The target is type I restriction endonuclease subunit S from Pseudomonadota.

Target sequence: MSKIEELVAKLCPNGVNFTRVGDIASVGTGSKDRKDAVLDGAYPFYVRSKEVLRINSYEFDEEAIVIPGEGGIGEIFHFVSGKYALHQRAYRISFKHKQLDSKFAYYCFSVSFKKFILSKAVSATVTSIRKPMITDFYIPVPPLKVQREIVKVLDTFIHLEIELQAELEARRRQYQYYRDALLSFDESTAQASKQASKQASKQASKYMVGDRR

Starting binder sequence: GMSPEELARNIKEWRRLKREYKRLSREFWQAIEELFDAAAAGNAKRARRARERIKEIIEMLEALKEKVKAL

Predicted complex (target, then binder):
């Protein structure tokens, strides 16, 4: 029996404490605008998208979860550690609870936050999010050892997923080349096929990958 | 290079492996969500089932990775 199986079994016999995010975290926005970004800036600058910009000043020095306040609601989650700056329409959630691993909390948000906001809304807050929707979210706080084992499992899966997606994309580009060569067979010989392969492999990387996030 | 017959087989196998990857990925996140729900409900049996499913999926994903490398 794995350590995870043992620890989760301990978790369930006594029930798991669920804790309101507002009671154990600092939640707020940044003060920066996208135009404050600086190419080659010293610090990461988180905005309302998956893109991480750069900037020359920082506002926070912590572990936190960053989510957009507008756009990408329930789809974009950053785990941040260290010095960073934050857009005025993006939220940071930083836990100051000795019994809560920040990476575990990040995964709780990634897995469950969208379902929560959809379940609470008469109409889902599809385009924007307000602070109470974050602070009223509840997360489980099992023993730290269980949290860390769960994080290990999730990190393992994400690592494997990244590797497998890279391998599948490489194979897709290879087969795209061969397919394009076959389609041009009537008009051209092997010479044209070699030219087509270089261009075809660059064309088609994006939608062959099932992105779960 | 590949012969035309080898290429056809490899394309077919790549597509099959890609579909399997997509299925395992969806099932993994469903099992993780079930684990959180079981914890919320205080249900040890559901939690054990979810953990066992997660382990099985990770093993299948590792096997899938090896098959893709072999193509």

All structures and binding effects described here are predicted by computation, not measured in a laboratory.

How does isoleucine in place of the binder's Leu64 change affinity for the target?

Result: It probably leaves affinity unchanged. Either side chain, on the binder's second helix, rests against target Leu164, so this greasy contact seems to accept both shapes. The starting binder remains the working design, against which the next mutant is compared.

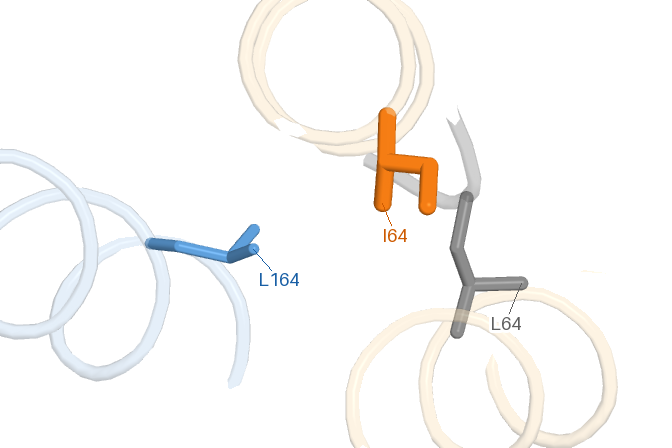
Isoleucine (new, orange) in place of binder Leu64 (old, gray), with target Leu164 (blue). Here and below, any dashes link polar atoms that lie close in one sampled model; the text follows the consensus of the predictions, so the two can differ.

Does alanine in place of Ile54, together with isoleucine in place of Leu64, make the binder stickier to the target?

Result: Yes, it is predicted to be stickier. On the second helix, Ile54 only grazes target Val153, and alanine makes no lasting contact, but nearby binder Ile58 now meets target Phe157. Ile64 stays on target Leu164. Since that swap alone changes little, the gain probably needs Ala54, perhaps because a smaller side chain lets the helix settle. Both swaps enter the working design.

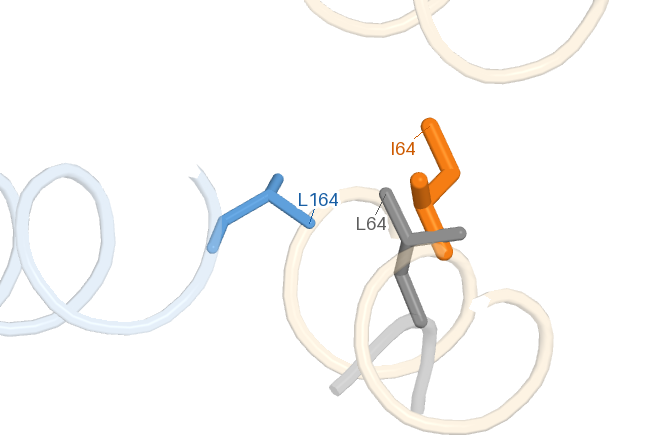
Isoleucine in place of binder Leu64, beside target Leu164.

Would the mutant with tyrosine in place of Trp14 bind more weakly than the working design, or more strongly?

Result: Probably neither; the predictions are roughly equal. On the first helix, tyrosine reproduces tryptophan's hydrogen bond to the backbone of target Leu168 and its contacts with target Leu168, Arg171, Arg172 and Tyr175. Both are aromatic hydrogen-bond donors, which may explain the match. Trp14 stays.

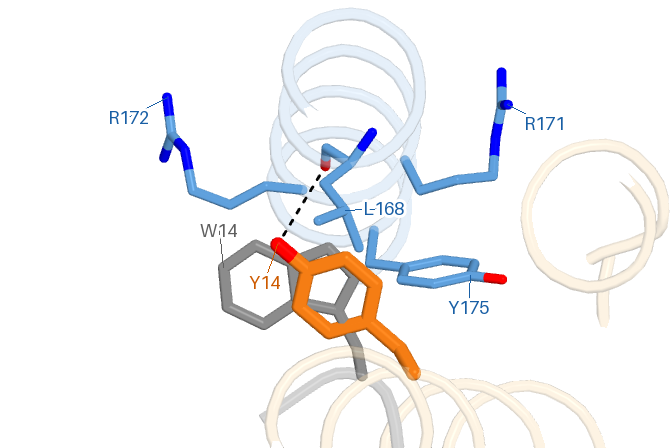
Tyrosine in place of binder Trp14, with target Leu168, Arg171, Arg172 and Tyr175.

How is the thermodynamic favorability of binding affected by tyrosine in place of Leu7, glutamine in place of Asn10 and glycine in place of Trp14?

Result: It is predicted to go down. Tyr7 keeps leucine's contacts with target Tyr175, Tyr178 and Arg179, while Gln10 trades contact with target Tyr175 for a hydrogen bond to target Arg171. Gly14 loses tryptophan's hydrogen bond and nearly all its packing, and may loosen the first helix. Glycine is the likeliest cause, though it is not tested alone. The swaps are dropped.

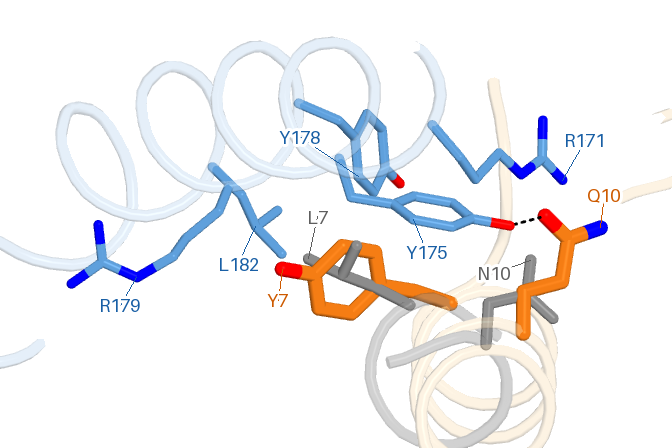
Tyrosine in place of binder Leu7 and glutamine in place of Asn10, with target Arg171, Tyr175, Tyr178, Arg179 and Leu182.

Suppose the first helix carries aspartate in place of Glu33 and glycine in place of Ala39. What happens to binding?

Result: Little change is expected. The shorter Asp33 loses the salt bridge to target Lys115 and most of the contact with target Val111. Where Ala39 only brushes a target loop, Gly39 forms a backbone hydrogen bond with Val16 in that loop. The effects may cancel, or both may be small. Neither swap is kept.

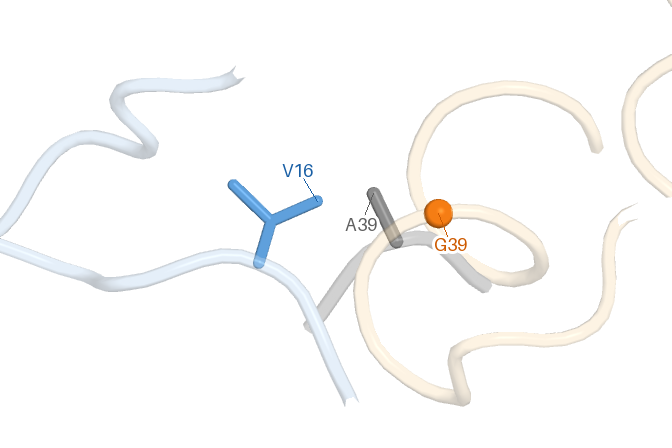
Glycine in place of binder Ala39, with target Val16.

How do proline in place of Phe28, aspartate in place of Glu33 and arginine in place of Glu62 change the binder's affinity?

Result: They are predicted to lower it. Phe28 covers target Val153, Leu154 and Phe157, whereas proline reaches only Phe157. Asp33 again gives up the salt bridge, and Arg62 keeps the contact with target Leu160. Binder Ser25 also loses its hydrogen bond to target Glu161, and binder Trp29 leaves target Leu154, suggesting that proline distorts the first helix. The working design stands.

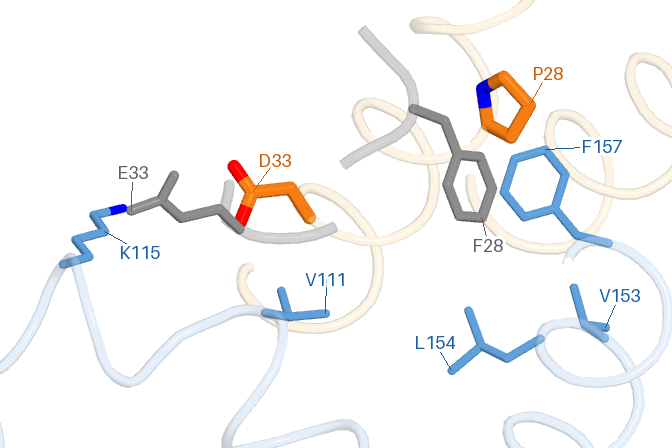
Proline in place of binder Phe28 and aspartate in place of Glu33, with target Val111, Lys115, Val153, Leu154 and Phe157.

Do valine in place of Lys18, arginine in place of Ser25 and tryptophan in place of Ala40 make the binder stickier?

Result: Yes, stickier by prediction. At the end of the first helix, Ala40 touches only target Phe18. Tryptophan also reaches target Val16, Phe104, Pro140, Pro142 and Ile150, a nonpolar cluster suited to a large ring, and its backbone hydrogen-bonds to that of Val16. Arg25 turns serine's hydrogen bond with target Glu161 into a salt bridge, and Val18 keeps the contact with target Leu168. Tryptophan may contribute most, but the effects cannot be separated. All three swaps carry forward.

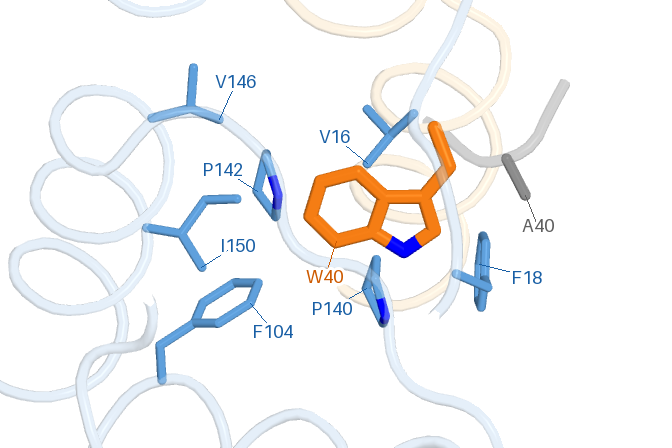
Tryptophan in place of binder Ala40, with target Val16, Phe18, Phe104, Pro140, Pro142, Val146 and Ile150.

Would a mutant with tyrosine in place of Trp14, histidine in place of Tyr21 and tyrosine in place of Trp29 bind more weakly or more strongly?

Result: More weakly, the prediction says. Tyr14 again preserves tryptophan's contacts. His21 still hydrogen-bonds to target Glu161 but no longer reaches target Gln165, and Tyr29 keeps target Phe157 while losing Val111 and Leu154. Because Tyr14 alone makes little difference in an earlier mutant, the smaller rings at 21 and 29 are the likelier cause. None is adopted.

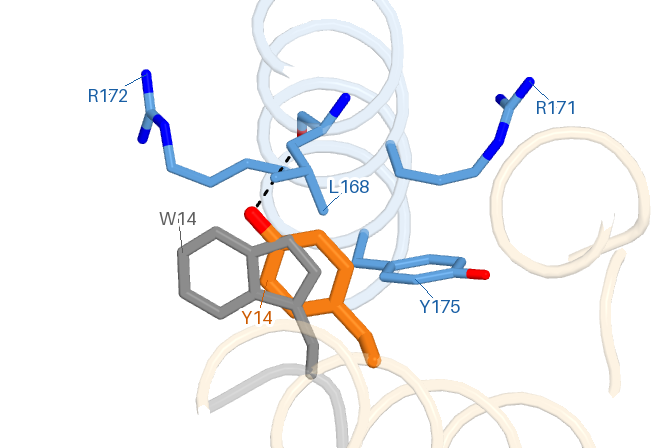
Tyrosine in place of binder Trp14, among target Leu168, Arg171, Arg172 and Tyr175.

How is the favorability of binding affected by glycine in place of Leu7, leucine in place of Phe28 and glutamine in place of Leu61?

Result: The computed favorability goes down. Gly7 lets go of target Tyr175, Tyr178 and Arg179. Leu28 holds target Phe157 but loses Val153 and Leu154, and polar Gln61, on the second helix, leaves target Phe157 and Leu160. Each swap removes nonpolar packing, so any of them could contribute. All are set aside.

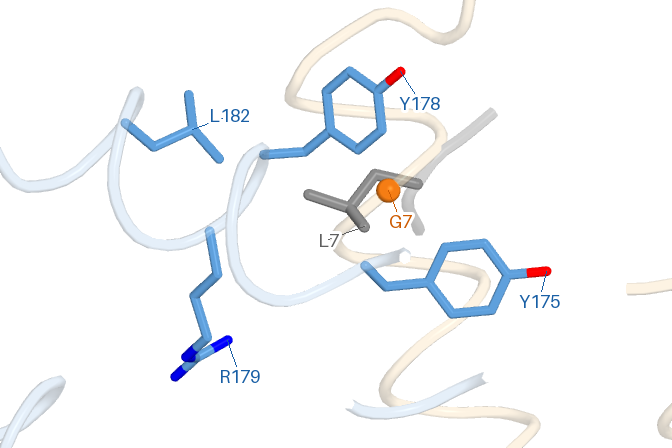
Glycine in place of binder Leu7, with target Tyr175, Tyr178, Arg179 and Leu182.

Suppose the binder has tyrosine in place of Lys69. What happens to its binding?

Result: Hardly any change is predicted. At the end of the second helix, tyrosine lies against target Glu167 as lysine does. Its backbone gains a hydrogen bond to target Arg171, but binder Tyr21 and Lys65 lose touch with target Leu168 and Leu164, respectively, perhaps offsetting this. Lys69 stays.

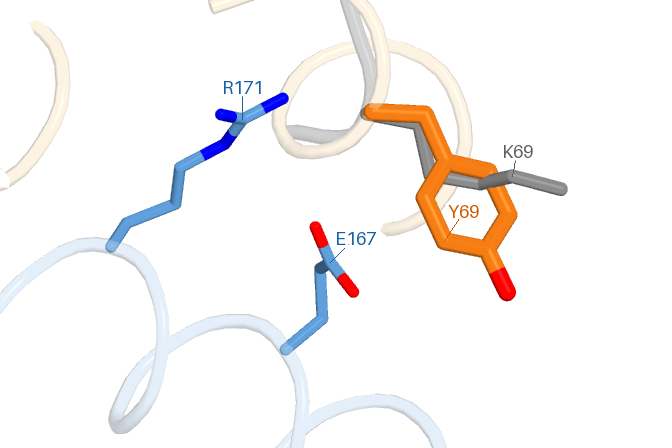
Tyrosine in place of binder Lys69, with target Glu167 and Arg171.

How do arginine in place of Lys45 and methionine in place of Lys69, both on the second helix, change affinity?

Result: Modelled affinity stays about the same. Arg45, like lysine, only skims target Glu5. Met69 keeps the contact with target Glu167, suggesting that it needs no positive charge. The working design is unchanged.

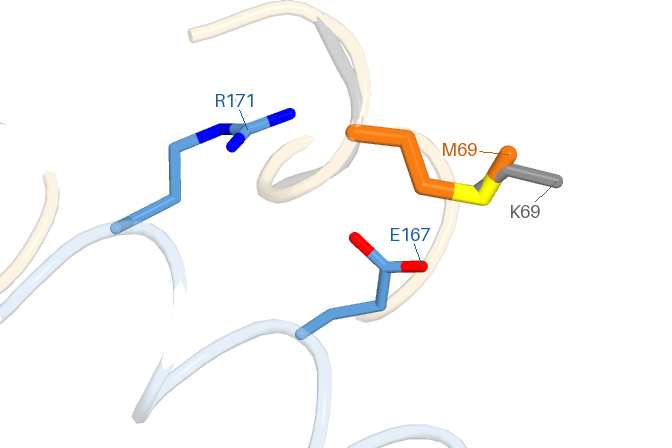
Methionine in place of binder Lys69, with target Glu167 and Arg171.

Do glutamine in place of Leu7 and tyrosine in place of Trp14 make the binder stickier?

Result: No, it is expected to be about equally sticky. Gln7 gives up most of leucine's packing, and binder Met2 leaves target Tyr175 and Tyr178. Tyr14 also loses target Tyr175 but retains its hydrogen bond and its contacts with target Leu168, Arg171 and Arg172. The binder's N-terminal tip therefore seems to matter little. Neither swap is retained.

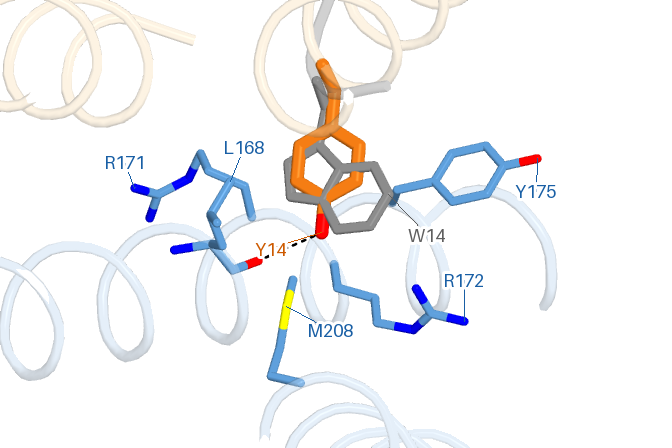
Tyrosine in place of binder Trp14, with target Leu168, Arg171, Arg172, Tyr175 and Met208.

Would the mutant with valine in place of Ala39 bind more weakly than the working design, or more strongly?

Result: More strongly, according to the prediction. Ala39, next to binder Trp40, makes only glancing contact with target Val8, Cys12 and Val16. Valine sits against Val8, and its extra methyl groups plausibly fill a small nonpolar gap. Val39 joins the working design.

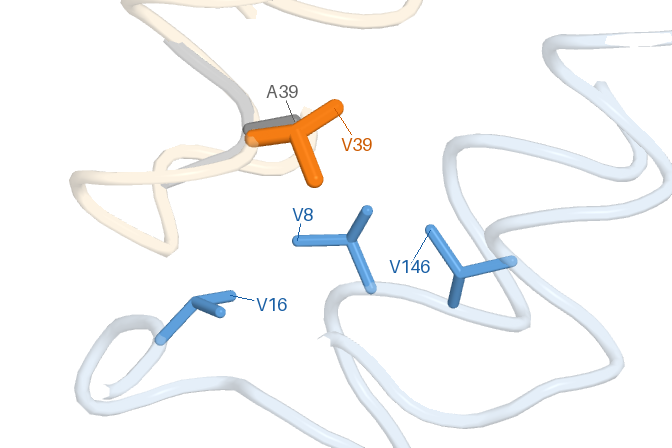
Valine in place of binder Ala39, with target Val8, Val16 and Val146.

How is the favorability of binding affected by alanine in place of Leu35, aspartate in place of Glu62 and arginine in place of Lys69?

Result: It is predicted to fall. Asp62 stays on target Leu160, and Arg69 adds a salt bridge to target Glu167 and a backbone hydrogen bond to target Arg171. However, Ala35 loses leucine's faint contacts with target Ile4 and Ile150. Nearby, binder Val39 leaves target Val8, and binder Trp40 loses its hydrogen bond to target Val16. Leu35 may brace this end of the first helix, though no mutant isolates it. The swaps are discarded.

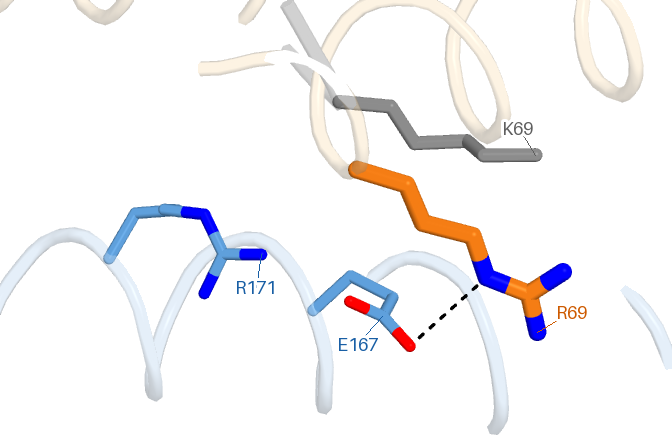
Arginine in place of binder Lys69, with target Glu167 and Arg171.

Suppose the binder carries leucine in place of Ser3 and leucine in place of Lys65. What happens to binding?

Result: Predicted binding changes little. Position 3, in the opening loop, has no stable target contact either way. Leu65 gives up the salt bridge with target Glu163 and the contact with target Leu160, but lies along target Glu163, Leu164 and Glu167, which may compensate. Neither swap goes forward.

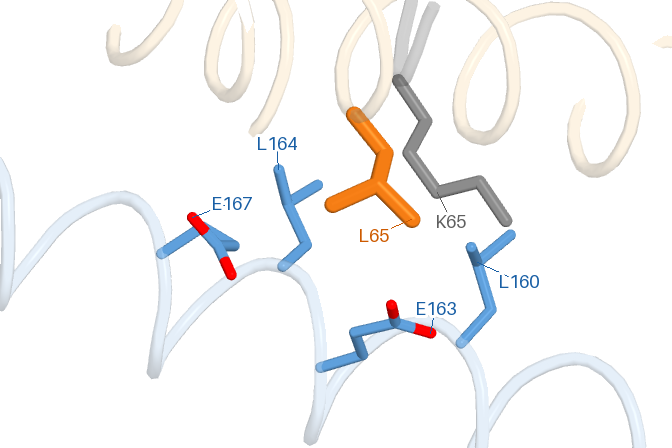
Leucine in place of binder Lys65, with target Leu160, Glu163, Leu164 and Glu167.

How does alanine in place of the binder's Pro4 change affinity?

Result: Affinity is expected to stay about level. Proline, at the start of the first helix, rests on target Leu182, while alanine only brushes target Leu182, Ser193 and Ala196. This edge contact appears dispensable. Pro4 remains.

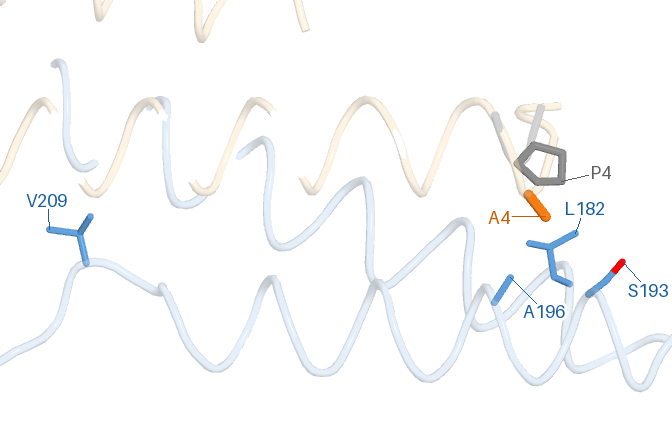
Alanine in place of binder Pro4, with target Leu182, Ser193, Ala196 and Val209.

The best design overall is the Val39 mutant, which also carries Val18, Arg25, Trp40, Ala54 and Ile64. It is predicted to bind far better than the starting binder, with a confidently modelled interface.

Final binder sequence: GMSPEELARNIKEWRRLVREYKRLRREFWQAIEELFDAVWAGNAKRARRARERAKEIIEMLEAIKEKVKAL

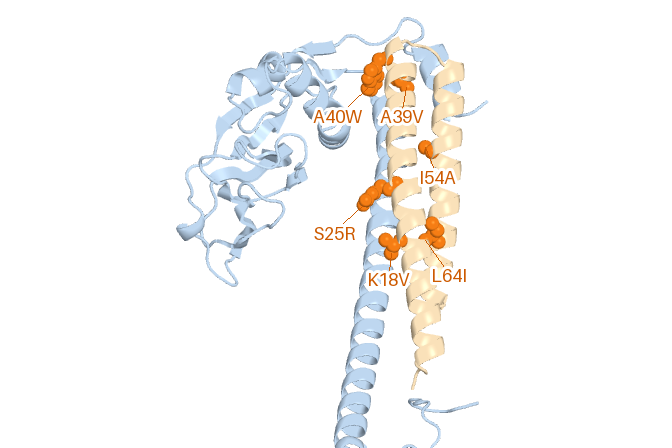
The whole final complex, with the target pale blue, the binder pale orange and side chains that differ from the start as orange spheres.

The predictions favor a binder that lays aromatic side chains along the target's helical stretch from Val153 to Tyr175. Binder position 14 accepts tryptophan or tyrosine, both of which pack there and donate a hydrogen bond. Binder Tyr21 pairs with target Glu161 and Gln165, while binder Phe28, Trp29 and Leu61 supply nonpolar bulk around target Phe157. At binder position 39, valine against target Val8 is favored over alanine. Combined swaps also support tryptophan at 40 in the cluster around target Phe18, arginine at 25 opposite target Glu161, a small side chain at 54 and keeping leucine at 35.

The predictions disfavor combinations that put glycine at 14 or proline at 28, shrink the rings at 21, 28 or 29, or make 61 polar. The swaps tried at binder positions 3, 4, 45, 65 and 69 bring no predicted gain, so the nonpolar fit appears to deserve more attention than extra polar bonds at the rim.